Q: What is the target, and where does the binder sit?

A: It is translation initiation factor IF-3 from Candidatus Wirthbacteria. A two-helix minibinder lies against a target helix and the neighbouring strands and loops. No binder here has been made or tested; structures and outcomes alike are computed.

Q: These are the starting sequences.

Target: MIKTKQRTNTDIRVPEVRLIDEKGVQLGVVPIAEALRIAEERGLDVVEVSPQAVPPVCKIQNYDKLRYERKKQEEKARKMTRKQELKEIRLTPNTGENDIQIKVNQARKFLEAGDKVSVSIKFMGREITHPQLGKDILQKVKDGLRNVAVVESAPMFERRKLFMIFKPALDEGKK

Binder: DEEEEMSDRERQKREMKRRIMRLLRLRPRLKRRKERGGNEEIDEELLEIEAMLIVYIEYYLDEFA

In silico complex, binder last:
């Protein structure tokens, strides 16, 4: 994206500029210090819009809008380098259908944010004699996430804990 | 990753099959130990192995067969 970096405020190092105010009124050729003073009085910025002119043309613009746009671009850049986390969602073999859907929706949000999700089911007491209850729950979760996730780790059983790991599909499907 | 190996799905299939085969070999050894003087630890291991086998085999058949 071509959002070229225009010089603003103190980055403008010429002695004089042709200044246009925030309403489009030409203020004429003024010293850079005067341009900065006018912008500061109005709570705005000086932006060099035509650096190749002699003297360069600068415009007074809304500082809050410029700050907002810069913050939005910084947030996008940070999001693109964001470290992927592994979120855990815990269920039991007796978790009811409504609660399963609540957990699926939670997992979906994590996956849409770019995180991996571990879905785990802990078996207590006699529950271990009915392991298919956990497998059925994992299948329901897998089905509920099929459009947003890919299985990273198939089901694994460790000391009465059955778990499965999902990762975001968008990174996998876009080649 | 620059490996020219199988997809993640094919790797998961091989890993699940390997786990199933390992448990199938281990189960009769533990059953013999139980016959010769079982204890709570052997009983717990057998319960876990039976649960693992049920889940792993069903998943393998549903997803990879």

How do we follow the changes?

A: Residues numbered up to 65 are the binder's, and those above 100 are the target's. Each mutant is built on and compared with the baseline, the best design so far. Changes carry forward only when a mutant becomes the baseline.

Q: If we make M52L+Y56F, do we lose affinity?

A: Yes, predicted affinity falls sharply. Leu52 still meets Phe157, but Phe56 lacks the hydroxyl with which Tyr56 hydrogen-bonds to that residue's backbone, and it settles against Pro155 and Met156. Ala51 and Val55 also lose Phe157. The missing bond is a plausible cause, though the changes are not separated.

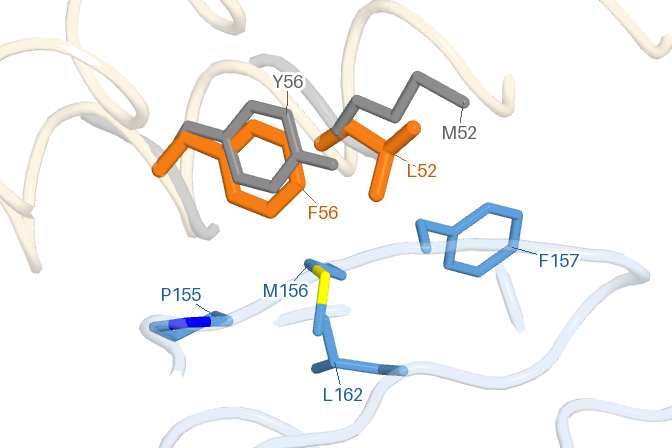
M52L+Y56F near Met156 and Phe157, with old side chains gray, new ones orange and target residues blue. Dashes in these pictures mark polar contacts in a single prediction; a bond that most other predictions lack is treated as absent in the text.

Q: Would you expect E58Y+Y59L to destabilise the complex?

A: Yes, it is likely much destabilised. Tyr59 rests against Ala154, Pro155 and Met164, whereas the smaller leucine reaches only Pro155, perhaps leaving the site underfilled. Tyr58 trades a hydrogen bond with Gln132 for contact with Lys135, and Asp8 and Gln12 lose their polar links to the target.

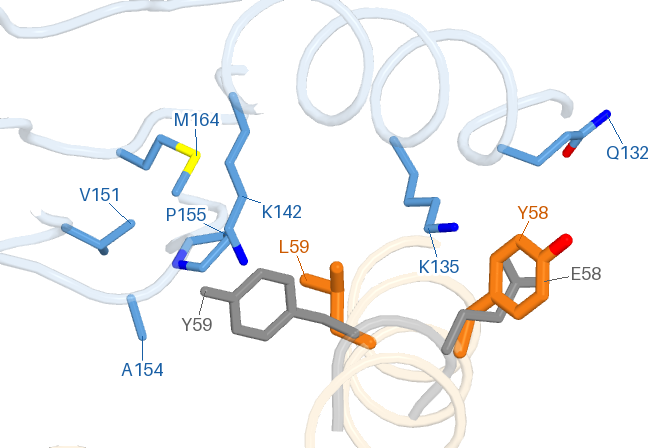
E58Y+Y59L beside Gln132, Lys135, Pro155 and Met164.

Q: How would Y59W+E63N change engagement with the target?

A: It strengthens predicted engagement, and this mutant becomes the baseline. Trp59 gives up Ala154, keeps Pro155 and Met164, and extends to Lys135, Leu138, Gln139 and Lys142. Its larger ring seems suited to spanning helix and strand. Asn63 replaces a salt bridge to Lys142 with hydrogen bonds to Gln139 and Lys142, while Glu58 gains a salt bridge to Lys135. Either change could be responsible.

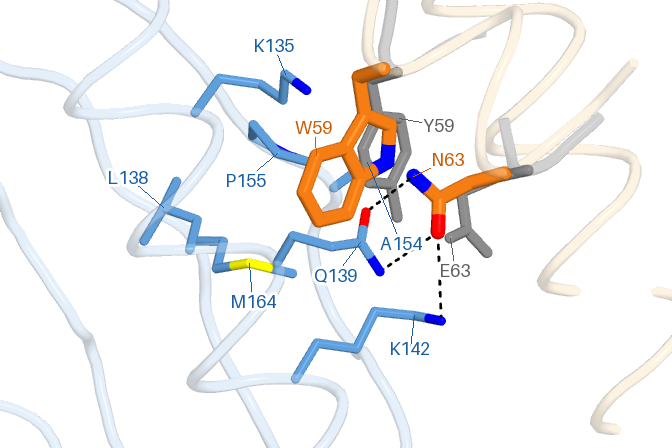
Y59W+E63N with Leu138, Gln139, Lys142 and Met164.

Q: Does Q12G+V55K compromise recognition?

A: Yes, predicted recognition suffers badly, and the binder cannot be placed reliably, so its new contacts are unknown. Val55 sits among Pro131, Lys135, Phe157 and Leu162, a mostly nonpolar setting that probably resists an added positive charge. Glycine removes the side chain that bonds to the backbone of Val151 and Glu152, and may loosen the binder's helix.

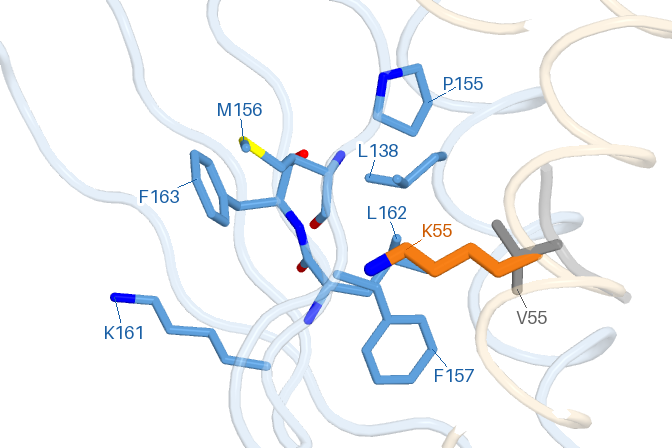
V55K laid onto the earlier pose, near Phe157 and Leu162.

Q: Does E4K+V55L+N63S gain or lose affinity against the baseline?

A: It loses predicted affinity. Leu55 keeps valine's partners, and Lys4 gives up only glancing contacts. Ser63 loses the hydrogen bonds to Gln139 and Lys142, perhaps because it is too short, although a poorer fit of leucine could also contribute.

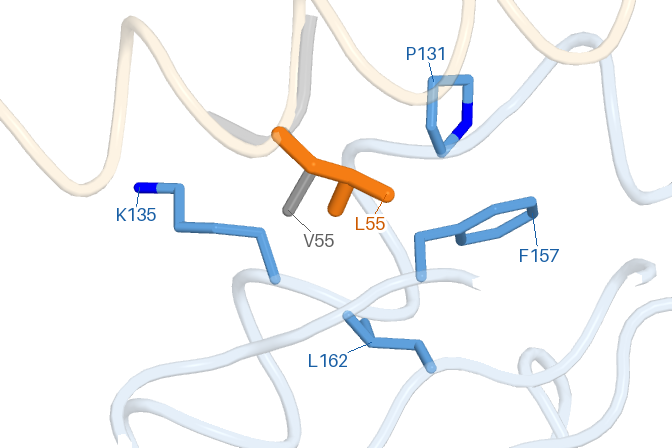
V55L among Pro131, Lys135, Phe157 and Leu162.

Q: If we make D1Q+D8L+I54E, does affinity drop?

A: No, predicted affinity is about the same, so the baseline stays. Leu8 forfeits the salt bridge to Lys167, suggesting that this pair is dispensable. Glu54 touches Pro131 as isoleucine does, and position 1 has little contact to lose.

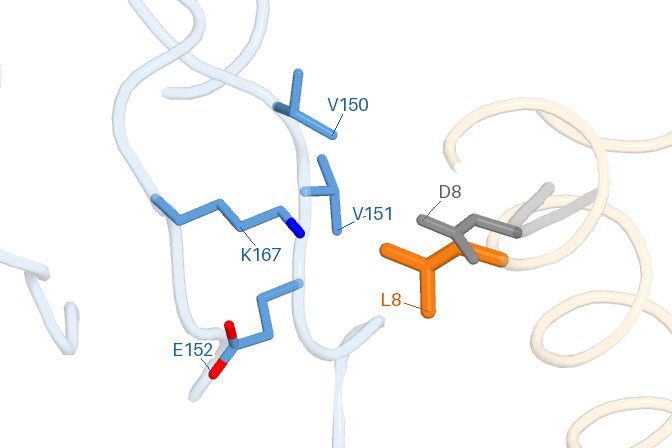
D8L near Val150, Glu152 and Lys167.

Q: Would you expect L47E+E48D+F64D to destabilise the complex?

A: Yes, it is likely destabilised. Marginal contacts become salt bridges, from Glu47 to Arg126 and Arg160 and from Asp48 to Arg160. However, Glu44 loses its own bridge to Arg160, Ala51 loses Phe157, and Asp64 lacks phenylalanine's light touch on Ala154. The clustered acids may compete for one arginine and repel each other.

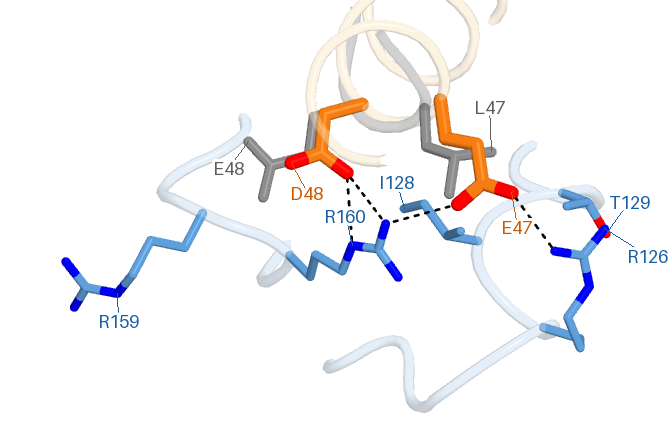
L47E+E48D with Arg126, Ile128 and Arg160.

Q: How would L47E+A51M change engagement?

A: It greatly weakens predicted engagement. Glu47 only grazes Ile128 and Arg160. Met51 keeps alanine's neighbours, Ile128, Pro131 and Phe157, but Gln12, Arg19 and Glu44 all lose contacts. Extra bulk at 51 may shift the binder, though Glu47, common to this mutant and the previous one, may also cost something.

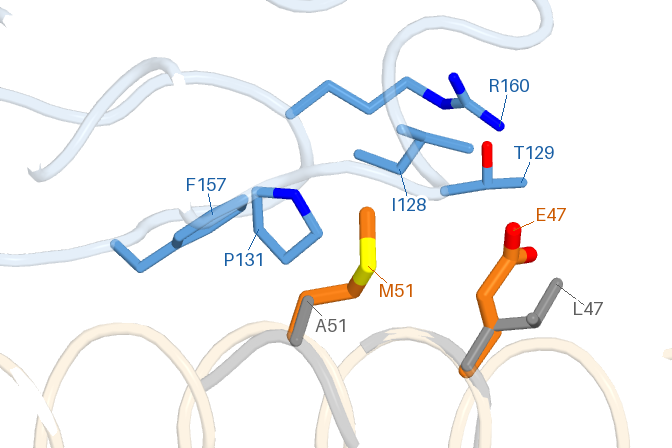
L47E+A51M near Ile128, Pro131 and Phe157, with the old binder laid onto the new pose.

Q: Does L47I+I54V compromise recognition?

A: No, predicted recognition is essentially unaffected. Ile47 rests more steadily on Ile128 than leucine does, and Val54 still reaches Pro131. Both positions appear to accept modest reshaping of a nonpolar side chain.

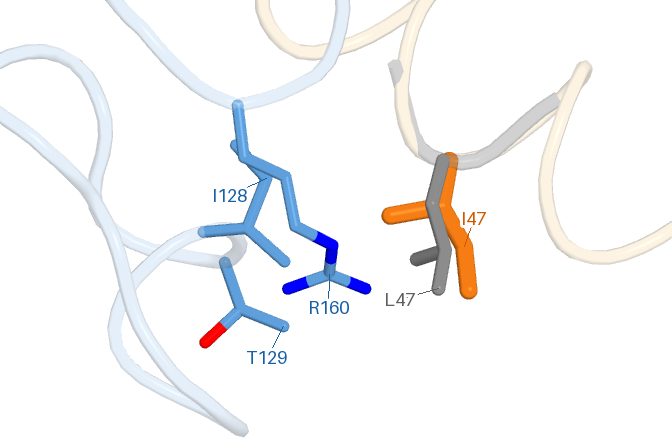
L47I beside Ile128, Thr129 and Arg160.

Q: Does R19A+E58P gain or lose affinity?

A: Neither; predicted affinity is conserved. Ala19 no longer reaches Met156. Pro58 still touches Lys135, but that lysine loses its salt bridges from positions 58 and 62 and its contact with Trp59. Proline also tends to disrupt helices, so the contacts do not explain this tolerance.

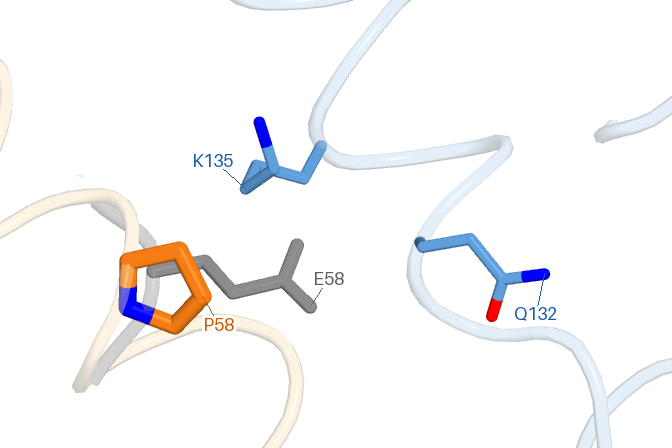
E58P beside Gln132 and Lys135.

Q: If we make Q12N+E15N+E48I, do we lose affinity?

A: No, we gain predicted affinity, and this mutant becomes the baseline. Gln12 bonds to the backbone of Val151 and Glu152; the shorter Asn12 bonds to that of Glu152 and Ala154 and nestles against Ser153. Ile48 lies along Arg159 and Arg160, presumably on their nonpolar stems, where glutamate only brushes them. Asn15 has no stable partner. Arg11 also gains a bond to the Glu152 backbone, and Phe64 settles on Ala154. No single change can take the credit.

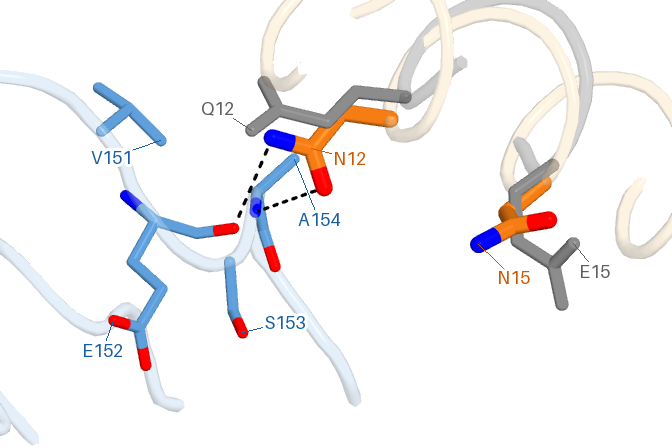
Q12N+E15N with the target stretch from Val151 to Ala154.

Q: Would you expect M16Q+N63D+F64L to destabilise the complex?

A: Yes, it is likely destabilised. Gln16 swaps methionine's packing against Pro155 for a bond to its backbone and contact with Ala154, which Leu64 no longer reaches. Asp63 forms a salt bridge with Lys142 but loses Gln139. A neutral amide may suit that pair better, though lost nonpolar contact could matter too.

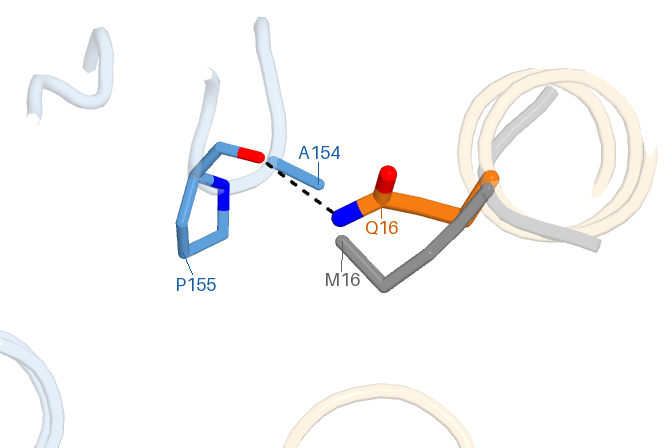
M16Q next to Ala154 and Pro155.

Q: How would D1Q+I49T change engagement?

A: It leaves predicted engagement about the same. Gln1 removes both a contact with Asp171 and the repulsion between those two acids. Position 49 has no lasting contact with the target either way.

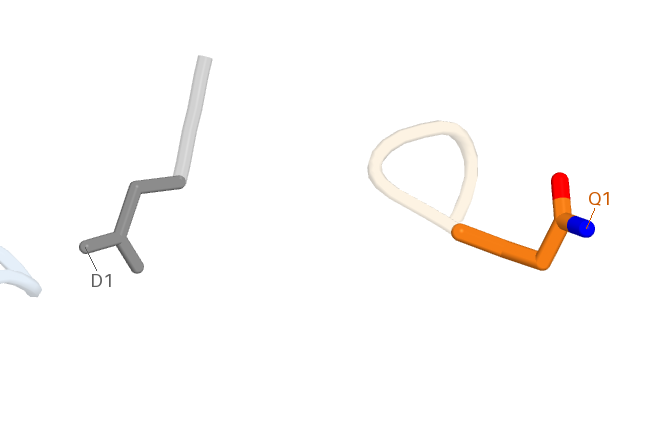
D1Q, with the old binder laid onto the new pose and no target residue close enough to draw.

Q: Does D1Q+S7R+D8L compromise recognition?

A: No, predicted recognition holds. Gln1 moves from Asp171 to Leu170, and Arg7, like serine, finds no stable partner. Leu8 again gives up the Lys167 salt bridge, and Asn12 loses its bond to Ala154, with no evident net cost.

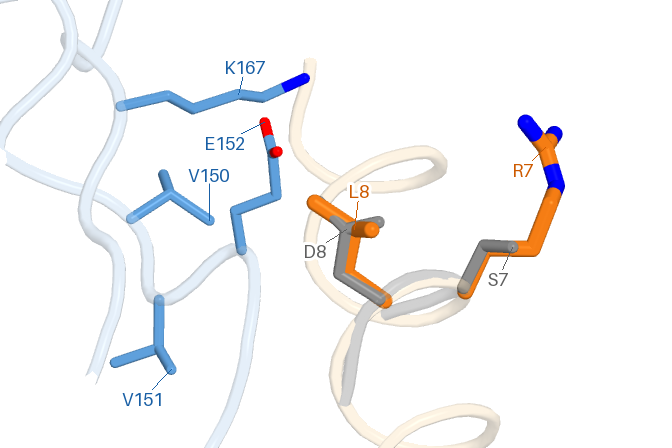
S7R+D8L with Val150, Glu152 and Lys167.

Q: Does R19M+M52R+E58D gain or lose affinity?

A: Neither; predicted affinity is roughly conserved. Arg52 keeps methionine's contact with Phe157, as suits a long side chain that can lie against a ring. Met19 lets go of Met156, and Asp58 touches Lys135 without a salt bridge, again suggesting that those interactions are optional.

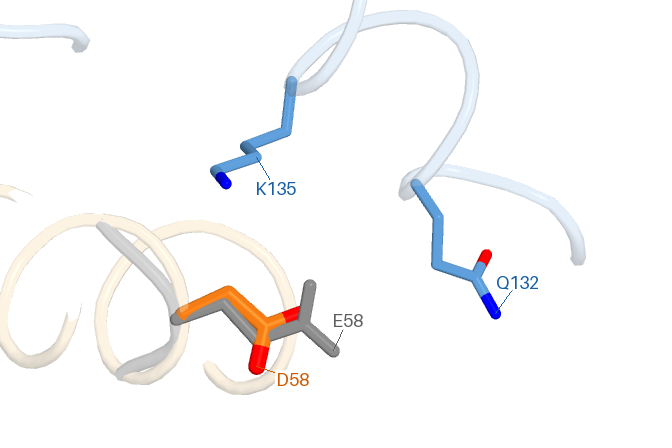
E58D near Gln132 and Lys135.

Q: If we make D1Q+I54E, do we lose affinity?

A: No, predicted affinity is kept. Glu54 retains Pro131 but not Gln132, Gln1 leaves Asp171, and Glu58 loses its salt bridge. Glutamate's nonpolar stem may be enough to cover the proline.

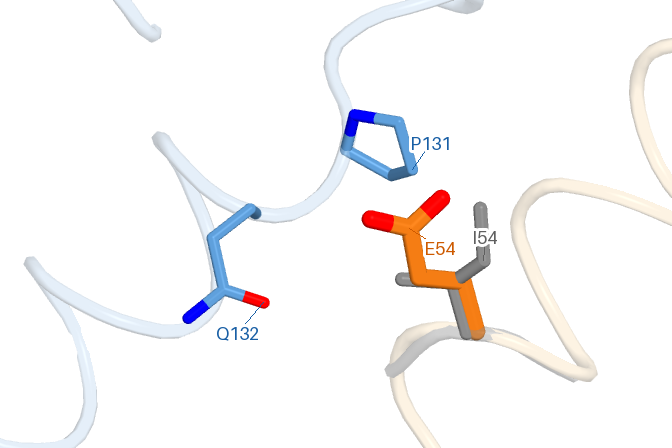
I54E beside Pro131 and Gln132.

Q: Would you expect E5F+M52W+E58H to destabilise the complex?

A: Yes, it is likely destabilised. Trp52 keeps Phe157 and adds a bond to the Arg159 backbone, Phe5 loses a faint contact with Val150, and His58 only skims Gln132 and Lys135. Other mutants shed the Glu58 salt bridge without harm, so the contacts offer no clear explanation.

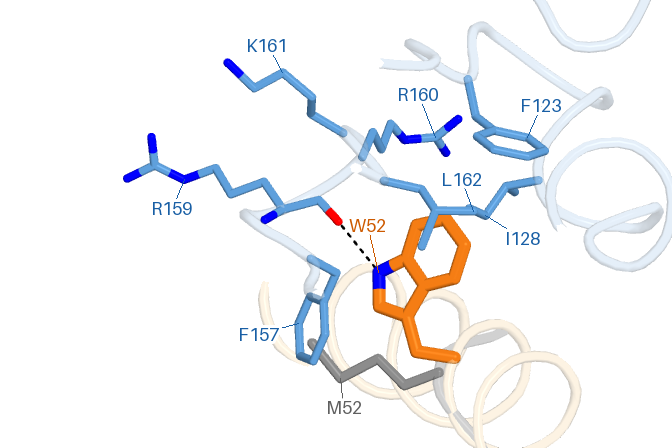
M52W among Ile128, Phe157, Arg159 and Leu162.

Q: How would M52F+Y56A+N63S change engagement?

A: It greatly weakens predicted engagement. Phe52 reaches Met156 as well as Phe157, but Ala56 loses tyrosine's packing against both, along with its backbone bond. Ser63 gives up the bonds to Gln139 and Lys142, and Val55 loses Phe157. A ring at 52 apparently cannot make up for these losses.

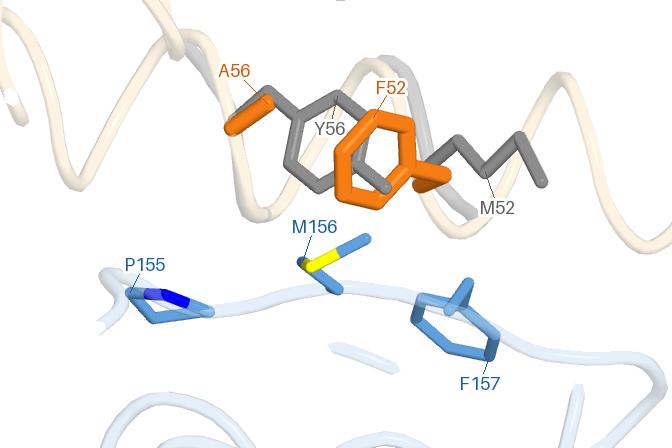
M52F+Y56A with Pro155, Met156 and Phe157.

Q: Does E5S+Y56R compromise recognition?

A: Yes, predicted recognition is compromised. Position 5 only brushes Val150 before and after, so Arg56 is the likelier cause. It makes loose contact with the stretch from Pro155 to Phe157, reproducing neither tyrosine's packing nor its hydrogen bond.

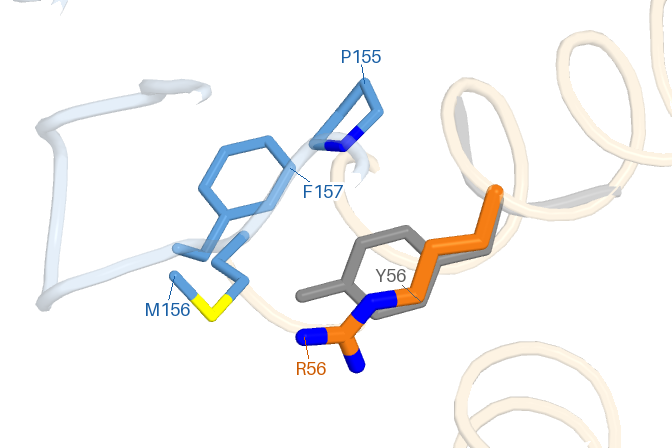
Y56R beside Pro155, Met156 and Phe157.

Q: Which design comes out best overall?

A: The one carrying Y59W+E63N and Q12N+E15N+E48I. It is predicted to bind far better than the start, with a confidently modelled interface.

Its sequence is: DEEEEMSDRERNKRNMKRRIMRLLRLRPRLKRRKERGGNEEIDEELLIIEAMLIVYIEWYLDNFA

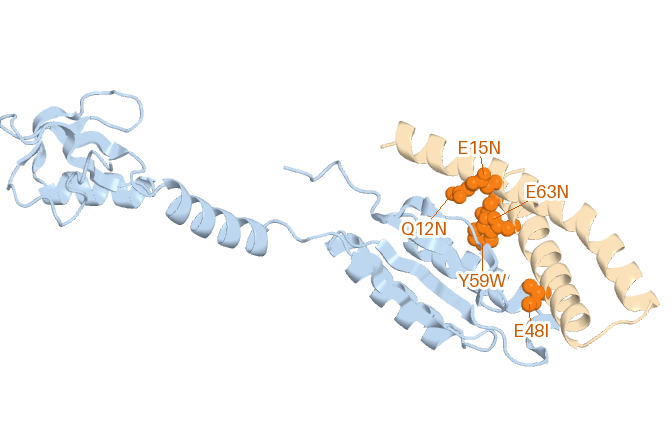
The final complex, with the target pale blue, the binder pale orange and side chains that differ from the start as orange spheres.

Q: What does this target want from a binder?

A: The predictions favor a nonpolar face on the binder's second helix, covering Pro131, Phe157 and Leu162, with well-placed hydrogen bonds around it. They favor tyrosine at 56 for both ring and hydroxyl, tryptophan at 59 to span helix and strand, and asparagine at 63 for Gln139 and Lys142. A short amide at 12 suits the backbone around Glu152, and isoleucine at 48 suits Arg159 and Arg160. Since the changes come in groups, these preferences are inferences.

Positions 1, 8, 19 and 54 appear tolerant, and the salt bridges to Lys135 and Lys167 seem to add little. The predictions favor keeping Ala51 and Val55 compact and nonpolar, and they argue against replacing Tyr56, shrinking residue 59 or crowding acids around Arg160.